Substitutions in a helical minibinder against a vanilla ubiquitin-like protein

The binder covers a patch of strands and loops on a ubiquitin-like domain-containing protein from Vanilla planifolia, where hydrophobic side chains lie among basic and acidic ones. Two binder helices face this surface. Every structure and binding outcome here comes from computation, and nothing was measured.

Target sequence: MMDTFNVRVKVPRYSMQLHVPISEVDTVGVLKERIRANILGNLEQRPSEWPNVILGSLAVRFGYAEMEDQWTVKDYGLCDASEVEVAIRDEAGEASSSSMLKVVALVPVVKVERVGVEVRRDKMVCTLREQLQRLEREKVIRLPQNFIFLRKHDRKILREDFTFQEYELVDDEQIELFLVN

Starting binder sequence: NRRRRRARRWRRQNRQRLLRAIQRIKAKGGPTEDEREVLAALQEELAEVEREEEEEEREEERQ

Predicted structure:
Amino acid sequence: MMDTFNVRVKVPRYSMQLHVPISEVDTVGVLKERIRANILGNLEQRPSEWPNVILGSLAVRFGYAEMEDQWTVKDYGLCDASEVEVAIRDEAGEASSSSMLKVVALVPVVKVERVGVEVRRDKMVCTLREQLQRLEREKVIRLPQNFIFLRKHDRKILREDFTFQEYELVDDEQIELFLVN
Amino acid sequence: NRRRRRARRWRRQNRQRLLRAIQRIKAKGGPTEDEREVLAALQEELAEVEREEEEEEREEERQ
């Protein structure tokens, strides 16, 4: 008789928390594959935020230790409601930049306020608008009603149906909200 | 097919945003030089979106 229990899985990159069933005799490799499947299934329910996601290898940590594929779940002492944290490595190797990008939105209200927003490079630019609108609903910022996005350094209009990576934006790229009142 | 319909929806939403931005700048009396430059860029982006939509329609008619 095999005991199955749920591991709580935090995936900070996607602001996600999962419950993944596993047996103590399963290897960490099996656990990682189940976590991968659950992440992908969850992301398919949010396509405007996460289109065309390709997951790299998973790094799974329990406490301070990164779990290695060849050991069993029991070898690490996981039990019901144990919590692990998952980081996703890029498959493009060490020359690849992170899949996350921090942009700086220049929000003109009374004065121009600089708002740092983390986005995925493979997401559409419209997700920046959605995140800024969420911040306004949470009363973190004030947001003008009518604007478009410009890349600050060259004033290129950013199409919101294109991805951030299509524009090859860099970390701390300044994006101007140009008012169209 | 679901992926293609989603991309088409987002392109249309972007087109509408470009159109609204153009209309708002044009409705103002005396646009600034900055607004005139952005207006020209907006009109260029709208034309590009329209070309993309026409190309997709022709491809679908062939299939």
């Amino acid at each position: 008789m095999m005991d199955t229990f749920n591991v709580r899985v935090k995936v900070p990159r996607y602001s996600m928390q999962l419950h993944v069933p596993i047996s103590e005799v399963d290897t960490v490799g099996v656990l990682k594959e189940r976590i991968r499947a659950n992440i992908l299934g969850n992301l398919e329910q949010r396509p405007s935020e996460w289109p065309n996601v390709i997951l790299g290898s998973l790094a799974v940590r329990f406490g301070y230790a990164e779990m290695e594929d060849q050991w069993t779940v029991k070898d690490y002492g996981l039990c019901d409601a144990s919590e692990v944290e998952v980081a996703i490595r890029d498959e493009a190797g060490e020359a690849s930049s992170s899949s996350m990008l921090k942009v700086v939105a220049l929000v003109p209200v009374v004065k121009v306020e600089r708002v740092g927003v983390e986005v995925r490079r493979d997401k559409m630019v419209c997700t920046l608008r959605e995140q800024l609108q969420r911040l306004e609903r949470e009363k973190v910022i004030r947001l003008p009603q009518n604007f478009i996005f410009l890349r600050k350094h060259d004033r290129k209009i950013l199409r919101e149906d294109f991805t951030f990576q299509e524009y090859e934006l860099v970390d701390d790229e300044q994006i101007e909200l140009f008012l169209v009142n | 097919n679901r992926r293609r319909r989603r991309a088409r929806r987002w392109r249309r939403q972007n087109r509408q945003r470009l159109l609204r931005a153009i209309q708002r700048i044009k409705a103002k009396g005396g646009p600034t030089e900055d607004e005139r430059e952005v207006l020209a860029a907006l009109q260029e982006e709208l034309a590009e979106v329209e070309r993309e939509e026409e190309e997709e329609e022709r491809e679908e008619e062939r299939q």

Each mutant is built on and compared with the baseline, the best design so far. Substitutions are always in the 63-residue binder, and higher residue numbers belong to the target.

1. Ile25→Asn/Asp34→Phe/Leu42→Glu alters residues that touch target Val180, form a salt bridge with Arg155, and rest on Ile148 and Ile157, respectively. The mutant is predicted to be severely damaging. No reliable binding arrangement emerges, perhaps because polar groups now face hydrophobic ones, although the substitutions cannot be separated.

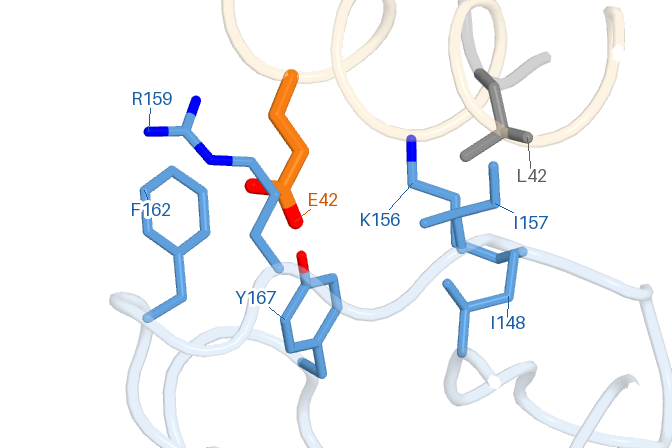
Leu42→Glu, laid onto the earlier pose near target Ile148 and Ile157, with the old side chain gray, the new one orange and target residues blue. Only one of the repeated predictions is pictured each time, with dashes for its possible hydrogen bonds; the text counts only contacts that most of the models share.

2. In Leu18→Pro/Glu35→Asp, the leucine has no steady target contact and the glutamate lies against target Phe178. This pair is predicted to destabilize the complex greatly. The binder finds no dependable position, plausibly because a mid-helix proline interrupts backbone hydrogen bonding.

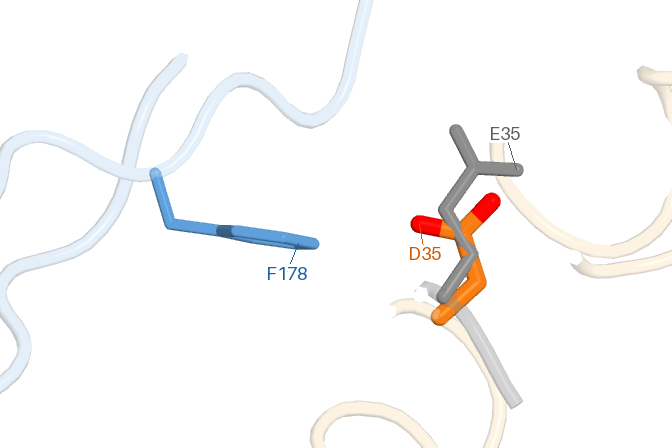
Glu35→Asp beside target Phe178.

3. Trp10→Tyr/Ala21→Glu replaces residues resting on target Met124 and Val180, respectively. The predicted effect is highly damaging. Tyr10 hydrogen-bonds to Glu130 and Glu21 to the Val180 backbone, but the binder shifts and its Asn14 loses hydrogen bonds to Glu160 and Asp161. A carboxylate may suit the hydrophobic surroundings of Val180 poorly.

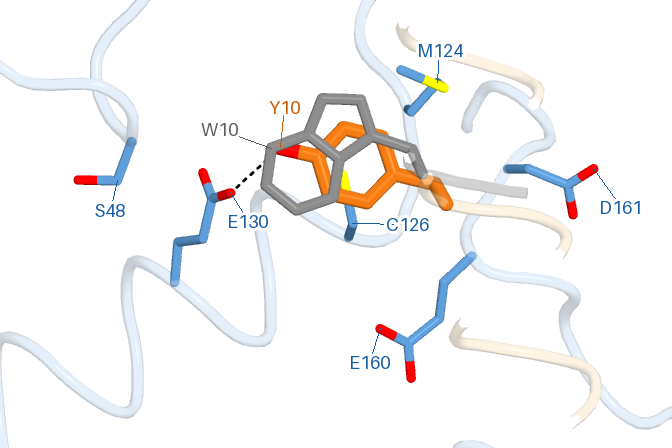
Trp10→Tyr with target Met124, Cys126, Glu130 and Asp161.

4. Val38→Leu/Leu42→Phe/Glu45→Asp changes helix 2, where Val38 touches target Phe178, Leu42 touches Ile148 and Ile157, and Glu45 pairs with Lys156. Strong destabilization of the complex is predicted. Phe42 additionally reaches Leu150 and Phe178, but Asp45 lacks the salt bridge and the binder moves. The added bulk may prevent the helix from seating as before.

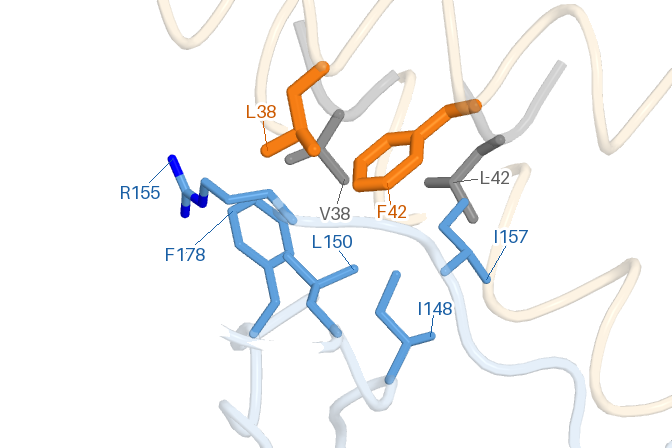
Leu42→Phe and Val38→Leu against target Ile148, Leu150, Ile157 and Phe178.

5. Arg11→Tyr/Ala41→His/Glu48→Arg replaces an alanine lying on target Ile157 and two residues that only graze Arg159. The combination is predicted to be very damaging. No trustworthy complex results; a rigid ring at 41 might fit poorly, or Arg48 might repel Arg159.

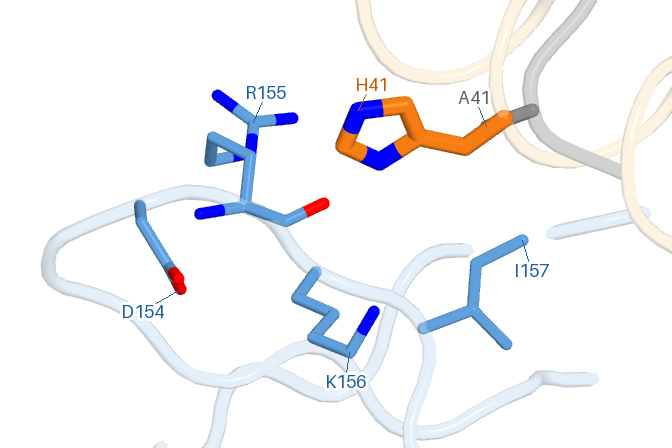
Ala41→His near target Arg155, Lys156 and Ile157.

6. Of the residues changed in Arg3→Leu/Asp34→Tyr/Val49→Ile, Arg3 has no steady contact, Asp34 pairs with target Arg155, and Val49 brushes Arg159. The mutant is predicted to destabilize the complex. Tyr34 lies on Arg155 and Phe178 and hydrogen-bonds to Glu176, while Ile49 meets Arg159 in a shifted pose. These contacts may not repay the lost salt bridge.

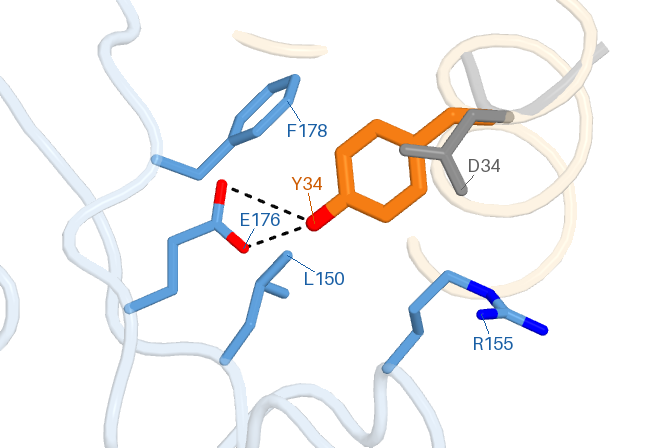
Asp34→Tyr near target Arg155, Glu176 and Phe178, with the old binder laid onto the new pose.

7. Arg11→Lys/Arg17→Met alters a marginal contact with target Arg159 and Asp161, and an arginine that pairs with Glu160 while lying close to Arg129. The change is predicted to be damaging. Lys11 stays marginal, and Met17 touches Glu160 without a salt bridge. A long, nonpolar side chain may be ill-suited to this charged spot.

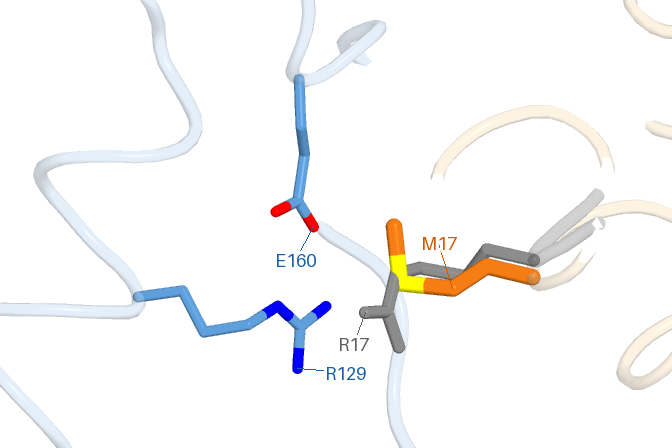
Arg17→Met beside target Arg129 and Glu160.

8. Arg11→Lys/Leu18→Ile/Glu45→Arg combines conservative changes at residues with little or no target contact with a charge reversal at the partner of target Lys156. These substitutions are predicted to destabilize the complex severely. No credible pose remains, and repulsion of Arg45 by Lys156 and Arg159 is a likely contributor.

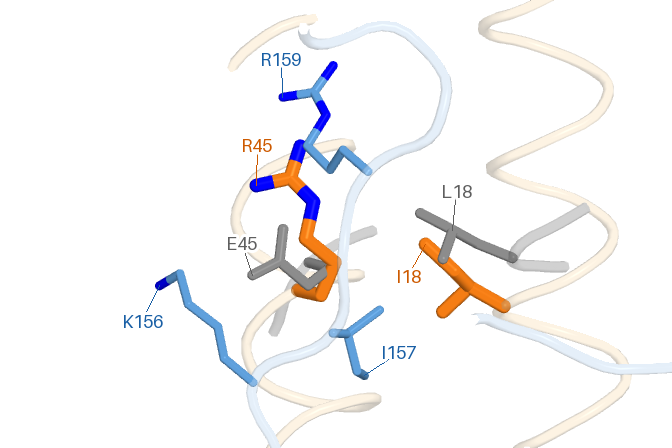
Glu45→Arg and Leu18→Ile, with target Lys156, Ile157 and Arg159.

9. Arg11→His/Arg17→Asp/Glu52→Asp changes the peripheral Arg11 and the salt-bridge partners of target Glu160 and Arg159, respectively. A strongly damaging effect is predicted. The binder's placement becomes uncertain; Asp17 may repel Glu160, and the shorter Asp52 may fall short of Arg159.

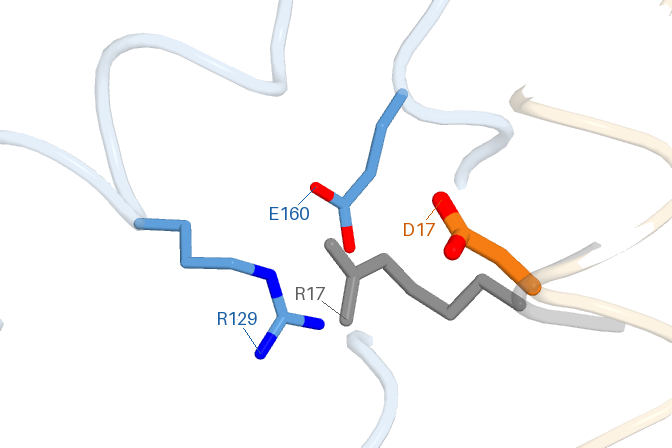
Arg17→Asp near target Arg129 and Glu160.

10. In Asn14→Leu/Ala41→Gln, the asparagine hydrogen-bonds to target Asp161 and the Glu160 backbone, and the alanine rests on Ile157. Together they are predicted to destabilize the complex markedly. Leu14 touches only Arg159, while Gln41 bonds to the backbone of Arg155 and Ile157. The binder shifts, losing contacts at its positions 10, 17 and 25, which suggests that helix 1 is poorly anchored in this background.

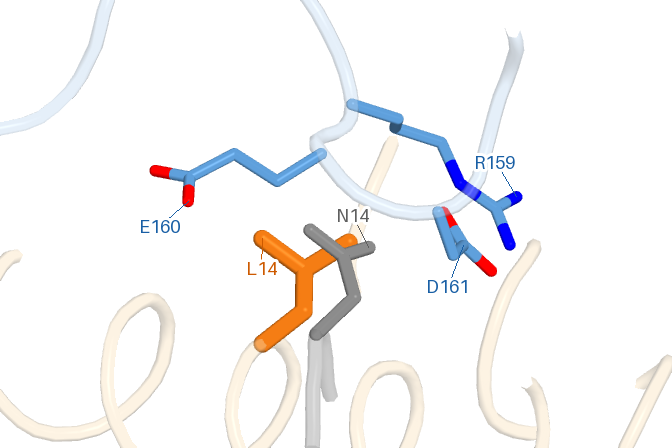
Asn14→Leu with target Arg159, Glu160 and Asp161.

11. Arg17→Trp/Leu42→Gln/Glu48→Thr replaces the partner of target Glu160, the leucine on Ile148 and Ile157, and a glutamate just within reach of Arg159. The mutant is predicted to be highly damaging. It yields no convincing pose, possibly because polar Gln42 faces hydrophobic residues or Trp17 is too bulky.

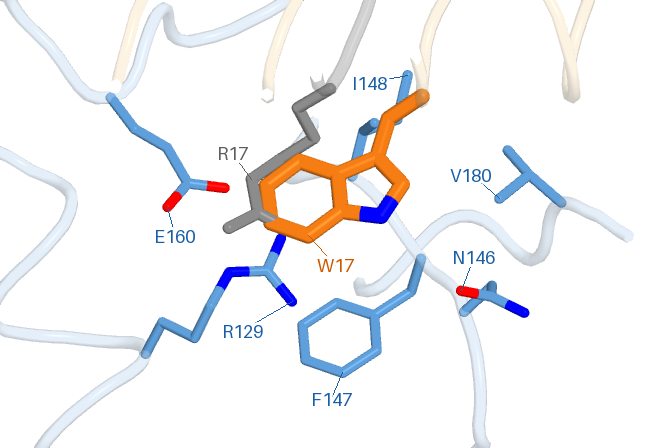
Arg17→Trp among target Arg129, Ile148, Glu160 and Val180.

12. Arg11→Gly/Arg17→Gly/Glu45→Thr shortens the peripheral Arg11 and the residues paired with target Glu160 and Lys156. This set is predicted to be tolerated, with no clear gain, and the baseline stays. Thr45 still touches Ile157, and in a shifted pose binder Arg6, Ala7 and Trp10 find new contacts at Met124 and Arg159. Both salt bridges thus seem dispensable here.

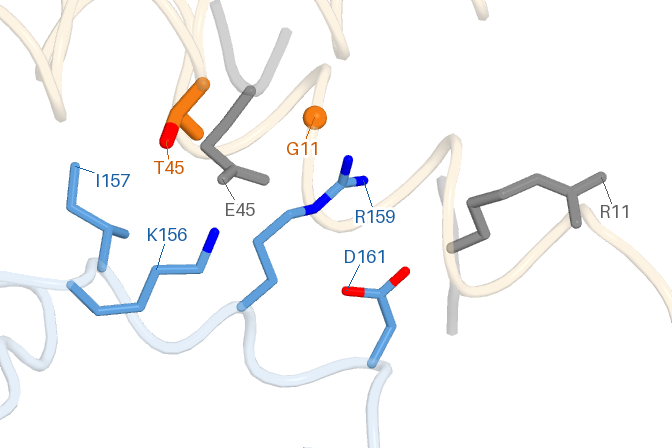
Glu45→Thr and Arg11→Gly, with target Lys156, Ile157, Arg159 and Asp161.

13. Trp10→Pro/Val38→Ile changes residues lying on target Met124 and Phe178, respectively. The pair is predicted to stabilize the complex and becomes the baseline. Pro10 keeps the Met124 contact, while Ile38 adds Leu150. The extra methyl group may fill the hydrophobic patch better, although neither substitution is isolated.

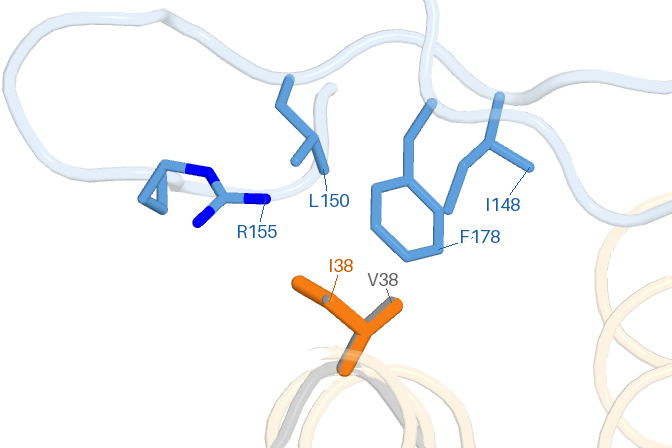
Val38→Ile near target Leu150 and Phe178, with the old binder laid onto the new pose.

14. In Arg9→Glu/Pro10→Val/Asn14→His, Arg9 contacts target Trp71 and Asp75, Pro10 touches Met124, and Asn14 bonds to the Glu160 backbone. The mutant is predicted to be tolerated but no better, and is not kept. The binder shifts: Glu9 has no steady partner, His14 touches Arg159 and Glu160, and Val10 extends to Cys126, Glu160 and Asp161. Gains and losses may cancel.

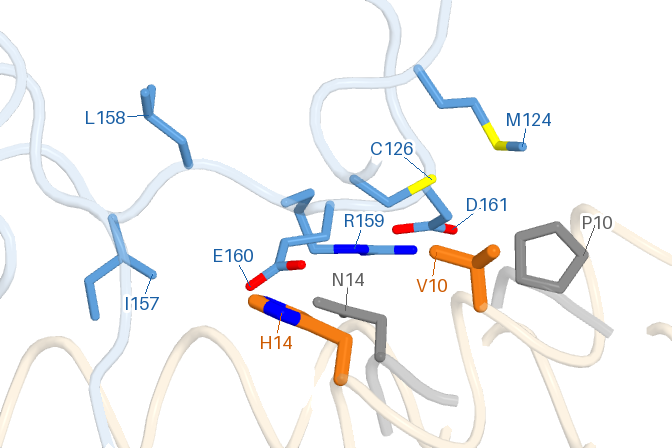
Pro10→Val and Asn14→His, with target Met124, Cys126, Arg159 and Glu160.

15. Ala21→Leu/Ala41→Gln/Val49→Ile enlarges residues that touch target Val180, touch Ile157 and graze Arg159, respectively. The combination is predicted to be advantageous and is carried forward. Leu21 adds Ile148, Gln41 hydrogen-bonds to the backbone of Arg155 and Ile157, and Ile49 settles on Arg159. Fuller packing probably helps. Gln41 also occurs in mutant 10, so its company appears to matter.

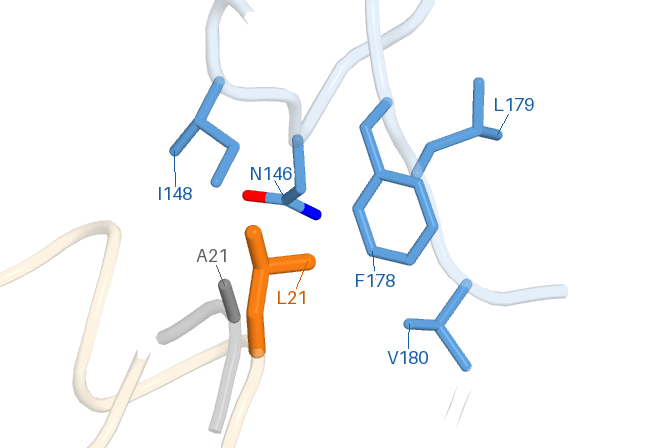
Ala21→Leu against target Ile148 and Val180.

16. Arg6→Ala/Arg9→Glu/Ile38→Val replaces the salt-bridge partners of target Glu166 and Asp75, and trims a side chain on Arg155 and Phe178. The changes are predicted to be tolerated, leaving the baseline in place. Ala6 and Glu9 make little or no contact, and Val38 retains Phe178. Binder Arg3 takes over the pairing with Glu166, which may compensate.

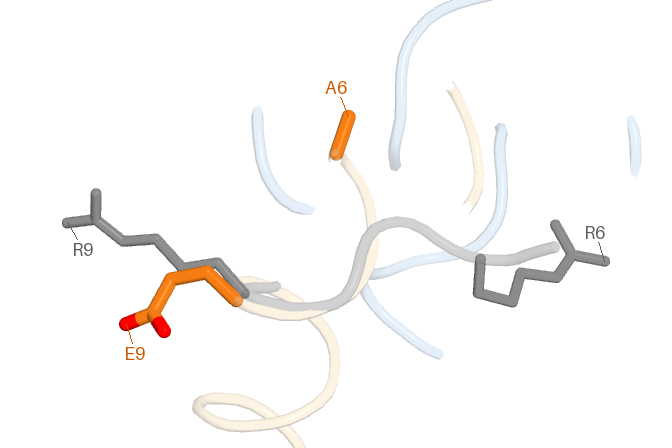
Arg6→Ala and Arg9→Glu, with the old binder laid onto the new pose and no target residue close enough to draw.

17. Arg17→Met/Lys28→Glu/Ile49→Val alters the partner of target Glu160, a lysine skimming Val180 and Asn181, and the isoleucine on Arg159. Prediction indicates a large destabilization of the complex. No reliable pose is obtained. Met17 recurs from mutant 7, but Glu28 might also repel the target's C-terminal carboxylate.

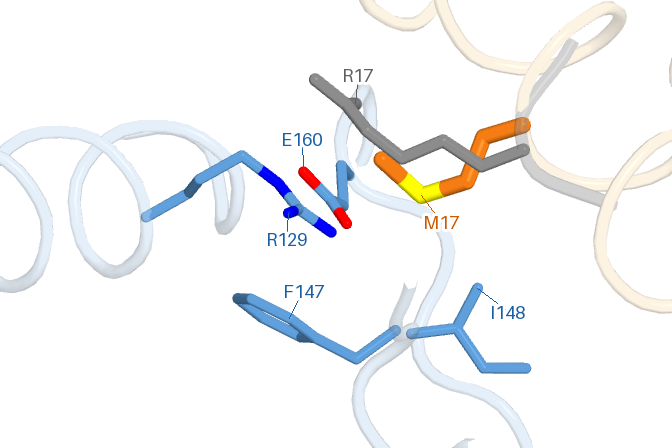
Arg17→Met, laid onto the earlier pose near target Arg129 and Glu160.

18. In Arg6→Ala/Ala7→Arg/Asn14→Leu, Arg6 pairs with target Glu166 and touches Asp161 and Phe162, Ala7 touches Tyr76 and Met124, and Asn14 bonds to the Glu160 backbone. The mutant is predicted to stabilize the complex and becomes the baseline. Arg7 forms a salt bridge and a backbone hydrogen bond with Asp161 and lies on Phe162, Leu14 rests on Arg159, and binder Arg3 pairs with Glu166. Arg7 may supply anchoring that mutant 10 lacks.

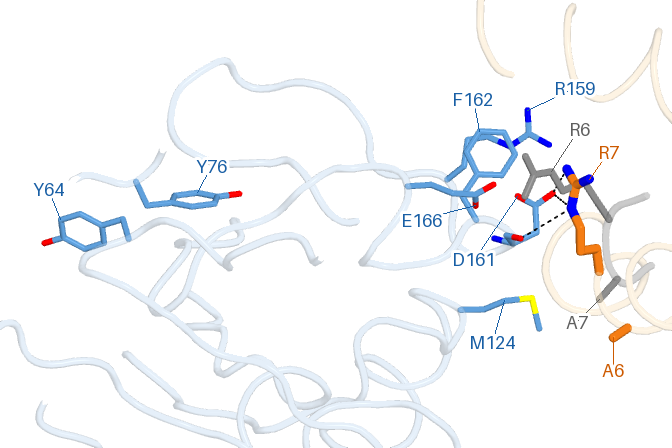
Ala7→Arg and Arg6→Ala, with target Met124, Asp161, Phe162 and Glu166.

The best design overall is mutant 18, which also carries the substitutions of mutants 13 and 15. It is predicted to be far more favorable than the start, with a confidently modelled interface.

Final binder sequence: NRRRRARRRPRRQLRQRLLRLIQRIKAKGGPTEDEREILAQLQEELAEIEREEEEEEREEERQ

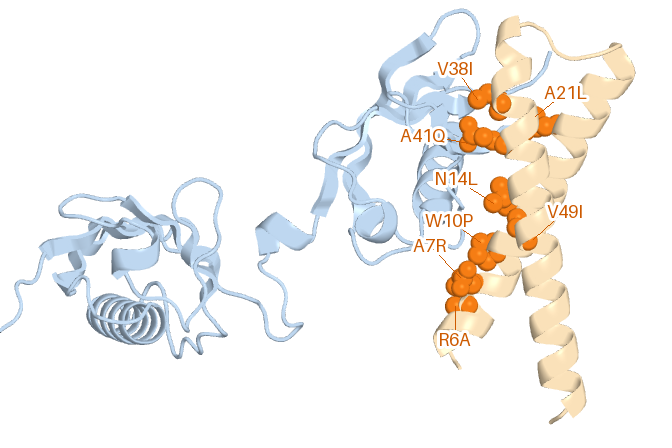
The final complex, with the target pale blue, the binder pale orange and side chains that differ from the start as orange spheres.

Although every substitution was tried in combination, the predictions favor medium-sized aliphatic side chains over target Ile148, Leu150, Ile157, Phe178 and Val180: leucine at binder positions 21 and 42, and isoleucine at 25 and 38, where valine also appears acceptable at 38. Glutamine at 41 can bond to the neighboring strand's backbone, while Leu14 and Ile49 rest on Arg159, and a compact residue at 10 covers Met124.

Around this core, the predictions favor complementary charge: arginines at 3, 7 and 17 facing target Glu166, Asp161 and Glu160, and acids at 34, 45 and 52 facing Arg155 and Arg159, though not every salt bridge appears essential. They disfavor combinations with polar or aromatic residues at 42, aromatics at 34, glutamate at 21, arginine at 45, methionine, tryptophan or aspartate at 17, or proline at 18.